The target was a CobE/GbiG C-terminal domain-containing protein from Pseudomonadota, possibly a single domain of it.

Target sequence: MAGEEAMIVAGIGCRRGAPSDDIVSLIFAALSNFGIAHEDLIAIATETLKAEEQGLANAARFLSVPLVLCPLSDLGRVTDRIITHSLRVQAIKGVPSIAEASALVAAGHNARLLGARIVANNITCAIAIGEGS

Starting minibinder sequence: SEEAEELAGVRLNKKSLIAAAEGLIREIRRAAKKAPKMAEEAQIHIDFLKSFMRKVDRVTTAEEFQAKLKMFEYVRGALEKLLRKLEEEARR

Folding the sequences together gives this model.
């Protein structure tokens, strides 16, 4: 991969009611950890069960990127590439990390995580790079 | 005396960062008046800056401030993109 077609995606795990400013701030912290400019972010992603979360919608609008909703079946297919294995999330969702899994799914073909998810204010964020779908 | 200089530097830089954020809010409001179709998007950014300023105001250490300064670099980038979009909409 020469980086020409990089799909950089931020995957988000959160509870209902997560504030958009906390989501955006955590995404910026994650991008900064890897030296990624905010312009290079292509999408934010999460599970379909958060489709009506205004905080996620507003975060996507603030960042000027789409919000990609990943069905749990898709999230389940990337578990072998996940770094963080939360027993609680695995027991509830069938996936060890929603943030890591949704980033991988949305980043598409040959997706890989740039690191384990980070956590602040009960929100999780992971960054994946891939070739899209 | 080094502690006094560091603390004064934190207070000075904190005021400057808050003033920069306030300036961005004024720019967004001015541009949004000319692009009423984007008022909600502009307000989302203004609300973020207001929350950011409150968090900066609570900073008490140089380490906390450096984190806010780094965050502001990203915030400024997003807001400059918004301002360009507002100006484009205003010219339609």
């Amino acid at each position: 991969m020469a980086g020409e077609e990089a799909m950089i995606v931020a995957g988000i795990g959160c509870r209902r009611g997560a504030p958009s400013d906390d989501i955006v701030s955590l995404i910026f912290a994650a991008l900064s950890n890897f030296g990624i400019a905010h312009e290079d972010l292509i999408a934010i992603a999460t599970e379909t069960l958060k489709a009506e979360e205004q905080g996620l919608a507003n975060a996507a609008r603030f960042l000027s990127v789409p919000l990609v909703l990943c069905p749990l079946s898709d999230l389940g297919r990337v578990t072998d590439r996940i770094i963080t294995h939360s027993l609680r999330v695995q027991a509830i969702k069938g996936v060890p990390s929603i943030a890591e899994a949704s980033a991988l799914v949305a980043a598409g073909h040959n997706a890989r995580l740039l690191g384990a998810r980070i956590v602040a204010n009960n929100i999780t964020c992971a960054i994946a790079i891939g070739e899209g779908s | 005396s080094e502690e006094a200089e560091e603390l004064a530097g934190v207070r000075l830089n904190k005021k400057s960062l808050i003033a920069a954020a306030e300036g961005l809010i004024r720019e967004i409001r001015r541009a949004a008046k000319k692009a009423p179709k984007m008022a909600e998007e502009a307000q989302i950014h203004i609300d973020f800056l207001k929350s950011f300023m409150r968090k900066v105001d609570r900073v008490t250490t140089a380490e906390e401030f450096q984190a806010k300064l780094k965050m502001f670099e990203y915030v400024r980038g997003a807001l400059e993109k918004l301002l360009r979009k507002l100006e484009e909409e205003a010219r339609r």

All structures and binding outcomes here were computational predictions, and none was measured.

## Trial 1: I44L

We tried I44L in the binder's second helix, and modelled binding to the target rose. Isoleucine had rested against target N58, R61 and F62, whereas leucine kept only N58 and R61. Binder K70 also lost its hydrogen bond to target S32. Leucine generally suits a helix better than the β-branched isoleucine, which may have helped, but the contacts did not explain the gain. I44L was carried forward.

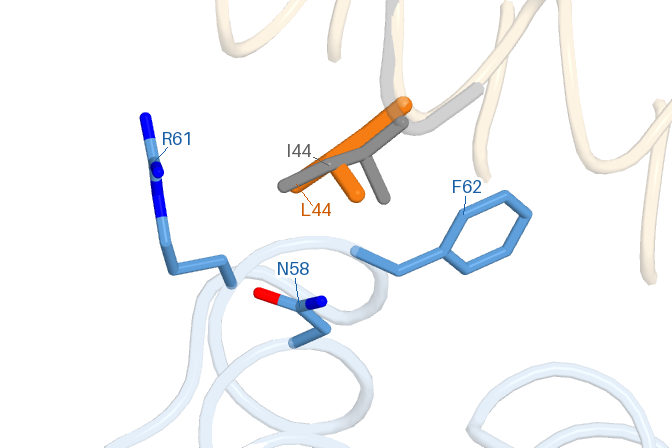
Binder substitution I44L beside target N58, R61 and F62, with the old side chain in gray, the new one in orange and target residues in blue. Only one of the repeated predictions is pictured each time, with dashes for its possible hydrogen bonds; the text follows the consensus of the predictions, so the two can differ.

## Trial 2: F48V and K85E

For F48V with K85E, predicted binding was far lower than for the best design so far, and the variant could not be placed reliably on the target. F48, in the second helix, had lain against target D21, V24 and F62, while K85, in the third, had hydrogen-bonded to target S64. Valine may have been too short to fill the ring's space, but the charge reversal could also have contributed. Neither was kept.

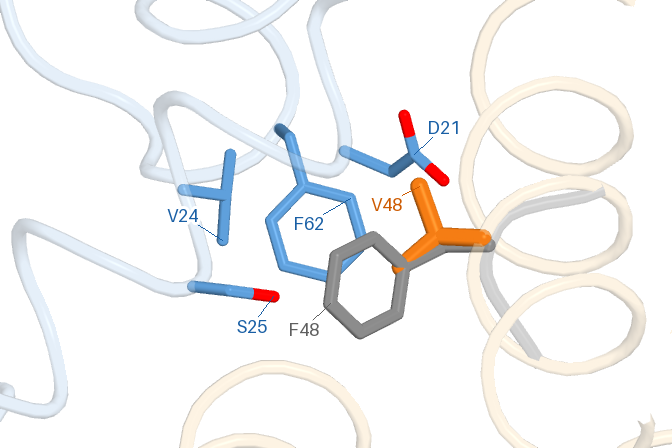
F48V with target D21, V24, S25 and F62, the variant overlaid on the earlier design's pose.

## Trial 3: M71I

The M71I variant was expected to bind the target more tightly than the best design so far. Both side chains at this third-helix position sat against target S25 and F28. The stiffer isoleucine may have offered the aromatic ring a better-defined surface than flexible methionine. The gain came even though binder H45 lost its hydrogen bond to the backbone of target F62. M71I joined I44L.

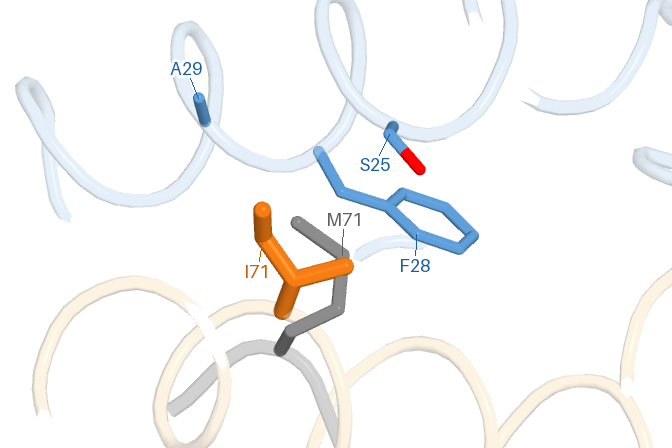
M71I with target S25, F28 and A29.

## Trial 4: H45P and K85Y

With H45P and K85Y, the predicted grip on the target was far looser than before, and no dependable bound arrangement emerged. H45 had leaned on target F62, while K85 by now only grazed target S64. Proline lacks a backbone NH and could have distorted the second helix, making it the likelier cause, though the pair was not separated. Both were discarded.

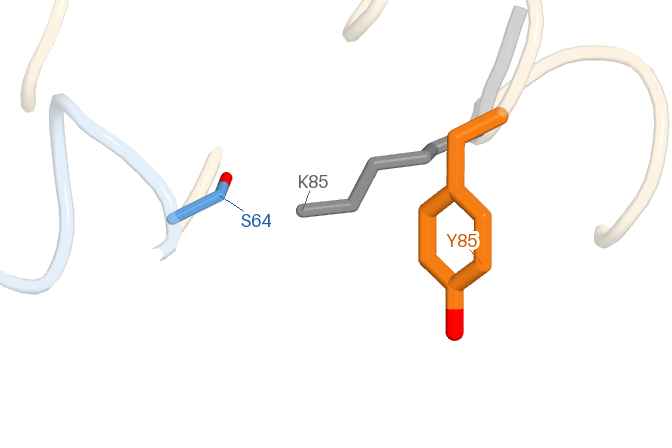
K85Y near target S64, the variant overlaid on the earlier design's pose.

## Trial 5: M38L

Our model suggested that M38L left recognition of the target about the same. This position lay in a binder loop, and neither methionine nor leucine made lasting contact with the target. Exchanging similar hydrophobic side chains there presumably gave the interface nothing to respond to. M38 stayed.

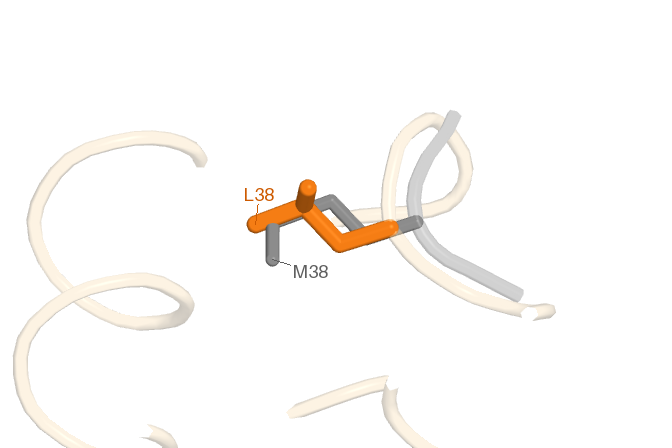
M38L, with no target residue near enough to be drawn.

## Trial 6: H45L and Y74V

We tried H45L with Y74V; modelled binding dropped sharply, and the variant's position on the target became uncertain. Y74, in the third helix, had spread across target F28, L31, S32, I36, A37 and H38 and hydrogen-bonded to the backbone of S32 and I36. Valine had neither that reach nor a hydroxyl. Leucine also replaced the histidine ring beside target F62, so either change could have been responsible. Neither was retained.

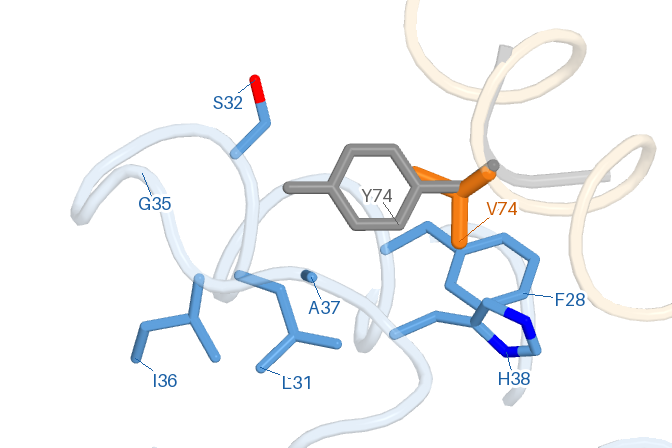
Y74V with target F28, L31, S32 and G35 through H38, the variant overlaid on the earlier design's pose.

## Trial 7: V75Y and K85A

For V75Y with K85A, predicted binding was much lower. V75, in the third helix, had sat against target F28, and tyrosine reached target F62 as well. A85 gave up the lysine's faint contact with target S64.

Binder E41 gained a salt bridge to target R61, and binder F48 reached target F28. However, binder A78 left target F62, and binder Y74 lost target A37 and traded its backbone hydrogen bond with target S32 for one with H38. The bulky tyrosine may have pushed its neighbours out of position, although K85A was not ruled out. Both were dropped.

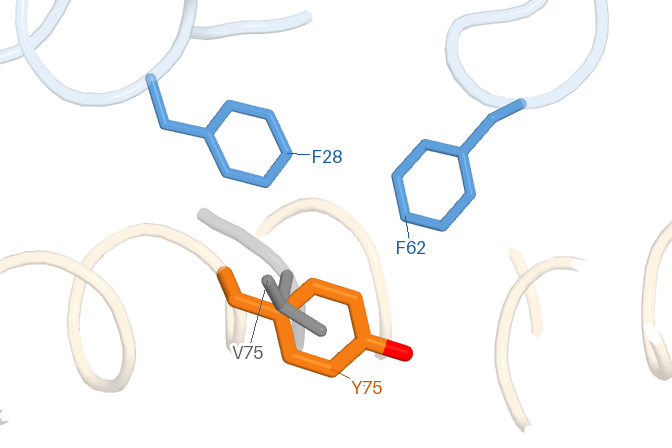
V75Y with target F28 and F62.

## Trial 8: Y74W and G77A

The variant with Y74W and G77A was expected to bind far more weakly than the best design so far. Tryptophan still covered target F28, L31, S32 and H38, but lost I36, A37 and the tyrosine's backbone hydrogen bonds. A77, like the glycine, only brushed target H38, and binder F48 picked up target S20. A larger ring seemed a poor replacement for a well-placed hydroxyl, though the added methyl at 77 may also have mattered. The pair was not kept.

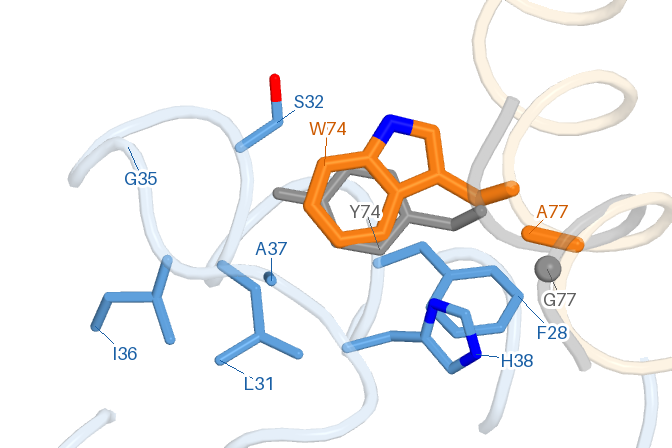
Y74W and G77A with target F28, L31, S32 and G35 through H38.

## Trial 9: H45I

The H45I variant's predicted grip was far looser than before, with no reliable placement on the target. This time the histidine beside target F62 was replaced on its own. Proline, leucine and isoleucine had now all accompanied the same outcome, suggesting a need for histidine's flat, polar ring. Its hydrogen bond to the F62 backbone was an unlikely explanation, since the best design so far already lacked it. H45 stayed.

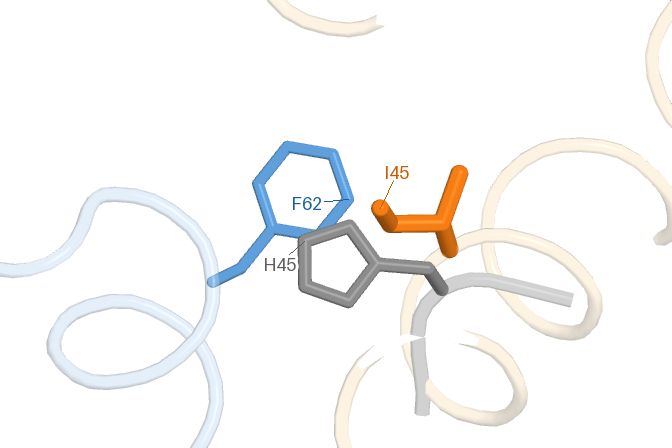
H45I with target F62.

## Trial 10: L44F and K70L

Our model suggested that L44F with K70L enhanced recognition of the target. In the best design so far, L44 touched target N58, R61 and F62, and phenylalanine met the same residues with a broader, aromatic face. In the third helix, L70 settled against target S32, which lysine had only skimmed.

Binder E41 gained a salt bridge to target R61, binder G77 a backbone hydrogen bond to target H38, and binder L79 a contact with target F62. Binder S51 lost its packing against target D21. Fuller nonpolar packing plausibly helped, but the credit could not be divided. Both substitutions were carried forward.

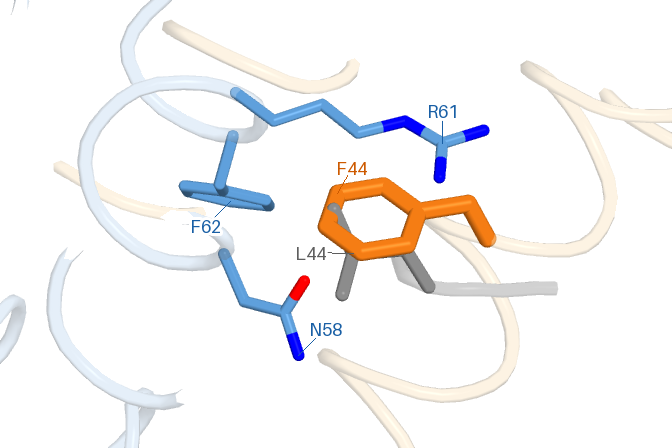
L44F with target N58, R61 and F62.

## Trial 11: E41K

We tried E41K in the second helix, and modelled binding fell steeply. The glutamate's salt bridge to target R61 disappeared, and lysine made only a glancing contact with target S64. Putting a positive charge near the arginine probably turned an attraction into a repulsion. E41K was discarded.

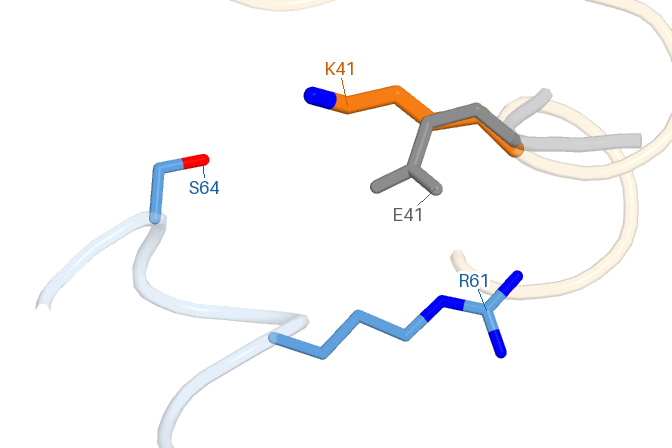
E41K with target R61 and S64.

## Trial 12: S1N and V75A

For S1N with V75A, predicted binding was far lower. The binder's first residue had no persistent target contact in either form. Alanine at 75 hardly reached target F28, which valine had pressed against. Binder I71 also lost F28, and binder A78 lost target F62. These changes pointed toward V75A, although this trial alone could not establish that. Neither was kept.

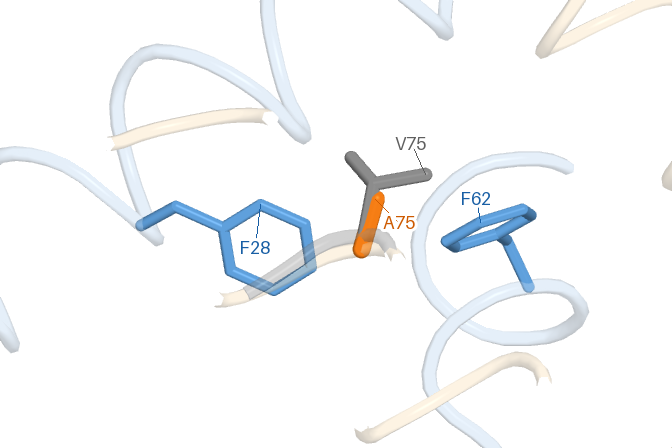
V75A with target F28 and F62.

## Trial 13: V75A

With V75A alone, the binder was expected to hold the target far more weakly than the best design so far, so S1N was not needed for the previous drop. Again A75 made only marginal contact with target F28, and binder I71 came away from that ring. Taken with the tyrosine variant, this suggested a closely fitted space that alanine underfilled and tyrosine crowded. V75 remained.

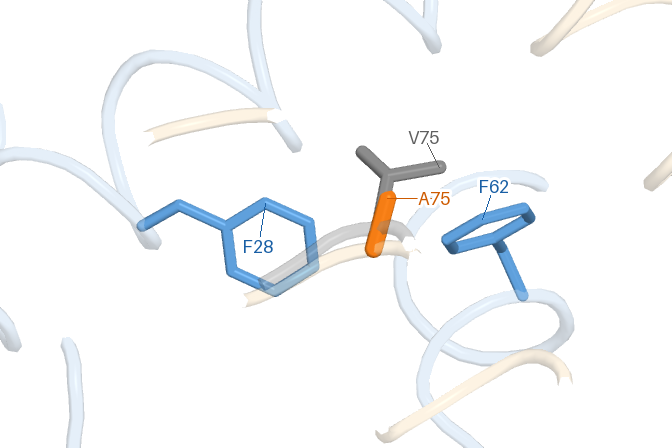
V75A on its own, with target F28 and F62.

## Trial 14: F52P and Y74F

With F52P and Y74F, the predicted grip was much looser than before. F52, in the second helix, had lightly touched target D21 and S25, and proline sat against D21. F74 had no hydroxyl to bond with the backbone of target S32 and I36. It kept target F28 and H38 but shifted from L31, S32 and A37 toward F62 and L63.

The rest of the interface moved too. The salt bridge to target R61 passed from binder E41 to E40, binder F48 exchanged target V24 for S20, binder I71 reached V24, and binder L70 left target S32. The missing hydroxyl, a proline-distorted helix or both could have been responsible. The pair was dropped.

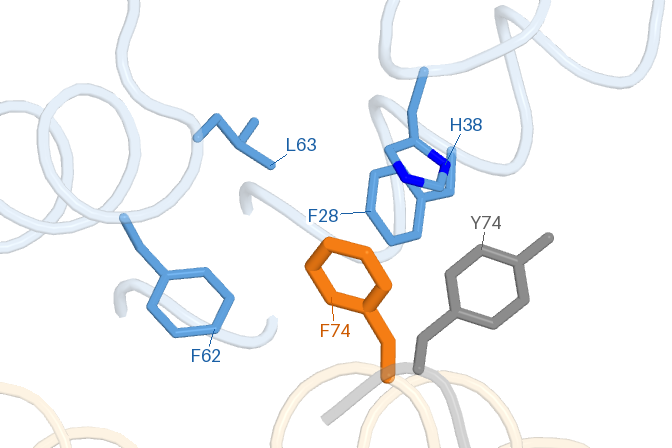
Y74F with target F28, H38, F62 and L63, the old binder overlaid on the new pose.

## Trial 15: E41D and K81G

Our model suggested that E41D with K81G improved recognition of the target. Aspartate preserved the salt bridge to target R61, and binder E40 now paired with that arginine too. In the third helix, glycine removed the lysine's slight contact with target H38. The shorter acid may have let the neighbouring carboxylates share R61, consistent with the predicted cost of E41K, but K81G could also have contributed. Both were carried forward.

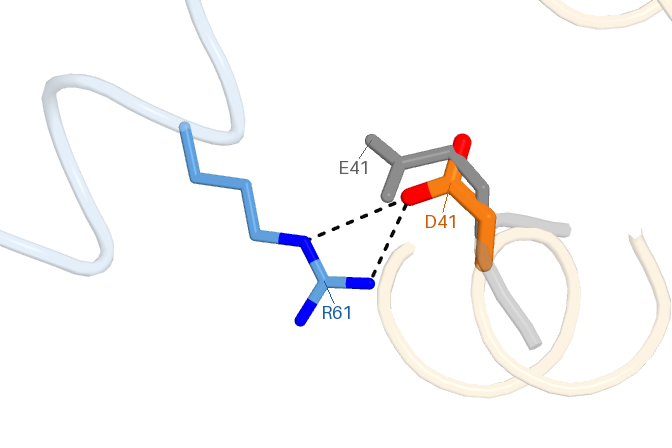
E41D with target R61.

## Trial 16: F44L and L70D

We tried F44L with L70D, and modelled binding dropped. Leucine kept the contacts with target N58, R61 and F62, while aspartate scarcely met target S32, where L70 had rested. Binder Y74 gained contact with target I36 and a hydrogen bond to the backbone of target L31. However, binder I71 lost target S25, and binder A78 and L79 lost target F62. Thinner nonpolar packing was a plausible cause, though the two positions had again changed together. F44 and L70 stayed.

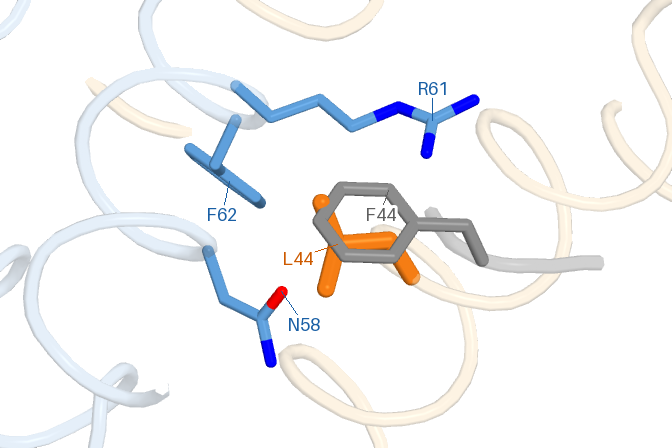
F44L with target N58, R61 and F62.

## Trial 17: L70D and A78Y

For L70D with A78Y, predicted binding was far lower, and the model found no convincing way to seat the binder. L70 had lain against target S32, and A78, further along the third helix, against target F62. The variant put a charge at one packing site and a large ring at the other, and either could have disturbed the fit. Neither was retained.

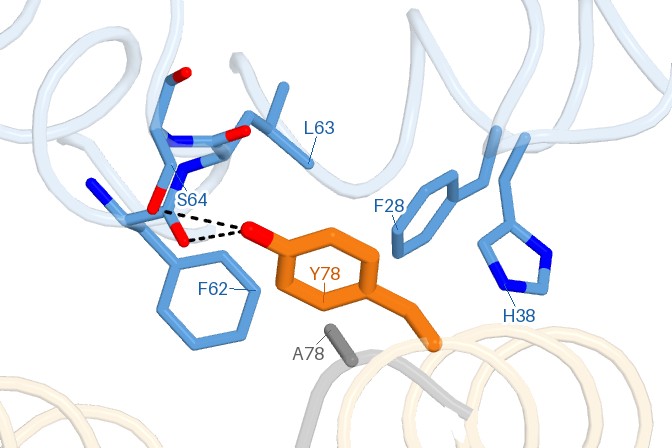
A78Y with target F28, H38, F62, L63 and S64.

## Trial 18: A78Y

With A78Y alone, binding was expected to be far weaker than for the best design so far. Tyrosine reached target F28, H38, F62 and L63, where alanine had touched only F62, so the wider contact did not itself explain the loss. The ring may have been too large for the helix to sit comfortably against the target. This variant still had a defined pose, hinting that L70D had added to the previous disruption. A78 was kept.

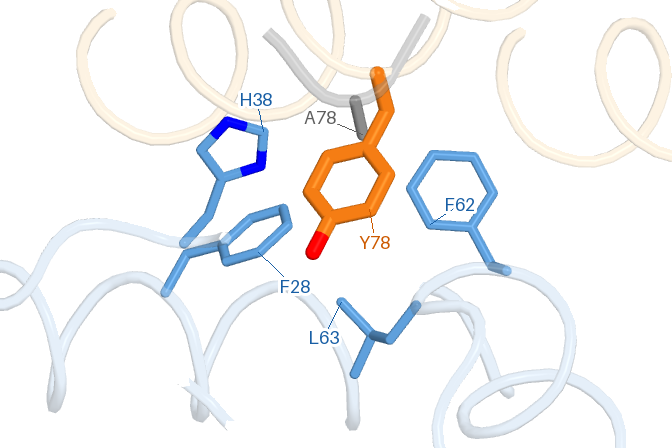
A78Y with target F28, H38, F62 and L63.

## Trial 19: K34G

The K34G variant's predicted grip was about as tight as before. This first-helix position had no sustained contact with the target as either lysine or glycine, which probably explained why it mattered so little. K34G was not adopted.

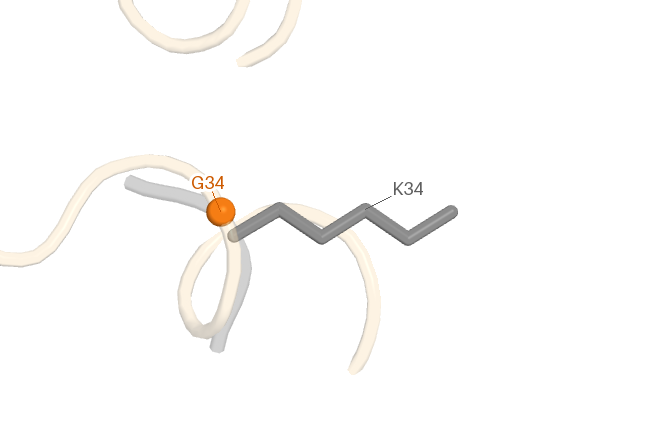
K34G, with no target residue within drawing range.

## The best design

The best design overall came from trial 15 and carried E41D, I44F, K70L, M71I and K81G. Its interface was modelled with confidence, and it was predicted to bind far better than the starting design.

Final sequence: SEEAEELAGVRLNKKSLIAAAEGLIREIRRAAKKAPKMAEDAQFHIDFLKSFMRKVDRVTTAEEFQAKLLIFEYVRGALEGLLRKLEEEARR

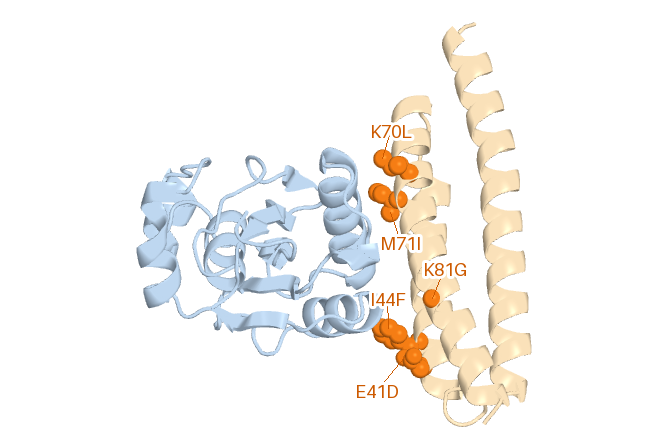
The whole final complex, with the target in pale blue, the binder in pale orange and side chains that differ from the start as orange spheres.

## What the target wanted from a binder

The predictions favored closely fitted packing by the binder's second and third helices around target F28 and F62. Binder I71 and V75 covered F28 with medium-sized, branched side chains. Target F62 was surrounded by the rings of binder F44, H45 and F48, the small A78 and the aliphatic L79. Single substitutions gave the clearest support for isoleucine at 71, valine at 75, histidine at 45 and alanine at 78.

Polar contacts framed this patch. The predictions favored acids at binder 40 and 41 facing target R61, and tyrosine at 74, whose ring lay across target F28, L31, S32 and H38 while it hydrogen-bonded to the backbone of S32 and I36. Every replacement of Y74 fared much worse, though each came with a second substitution. The support for F44, F48 and a nonpolar L70 beside target S32 likewise came from paired changes. Binder S51 hydrogen-bonded to target D21, and binder K55 formed salt bridges with target D21 and D22, but neither was varied.

The predictions argued against a positive charge at 41, an aliphatic replacement for H45, shrinking V75 and a bulky ring at 78. Less directly, they disfavored tyrosine at 75, aspartate at 70 and proline within the second helix. Changes away from the interface, at 34 and 38, made little difference, and touching more target residues was no guarantee of better predicted binding.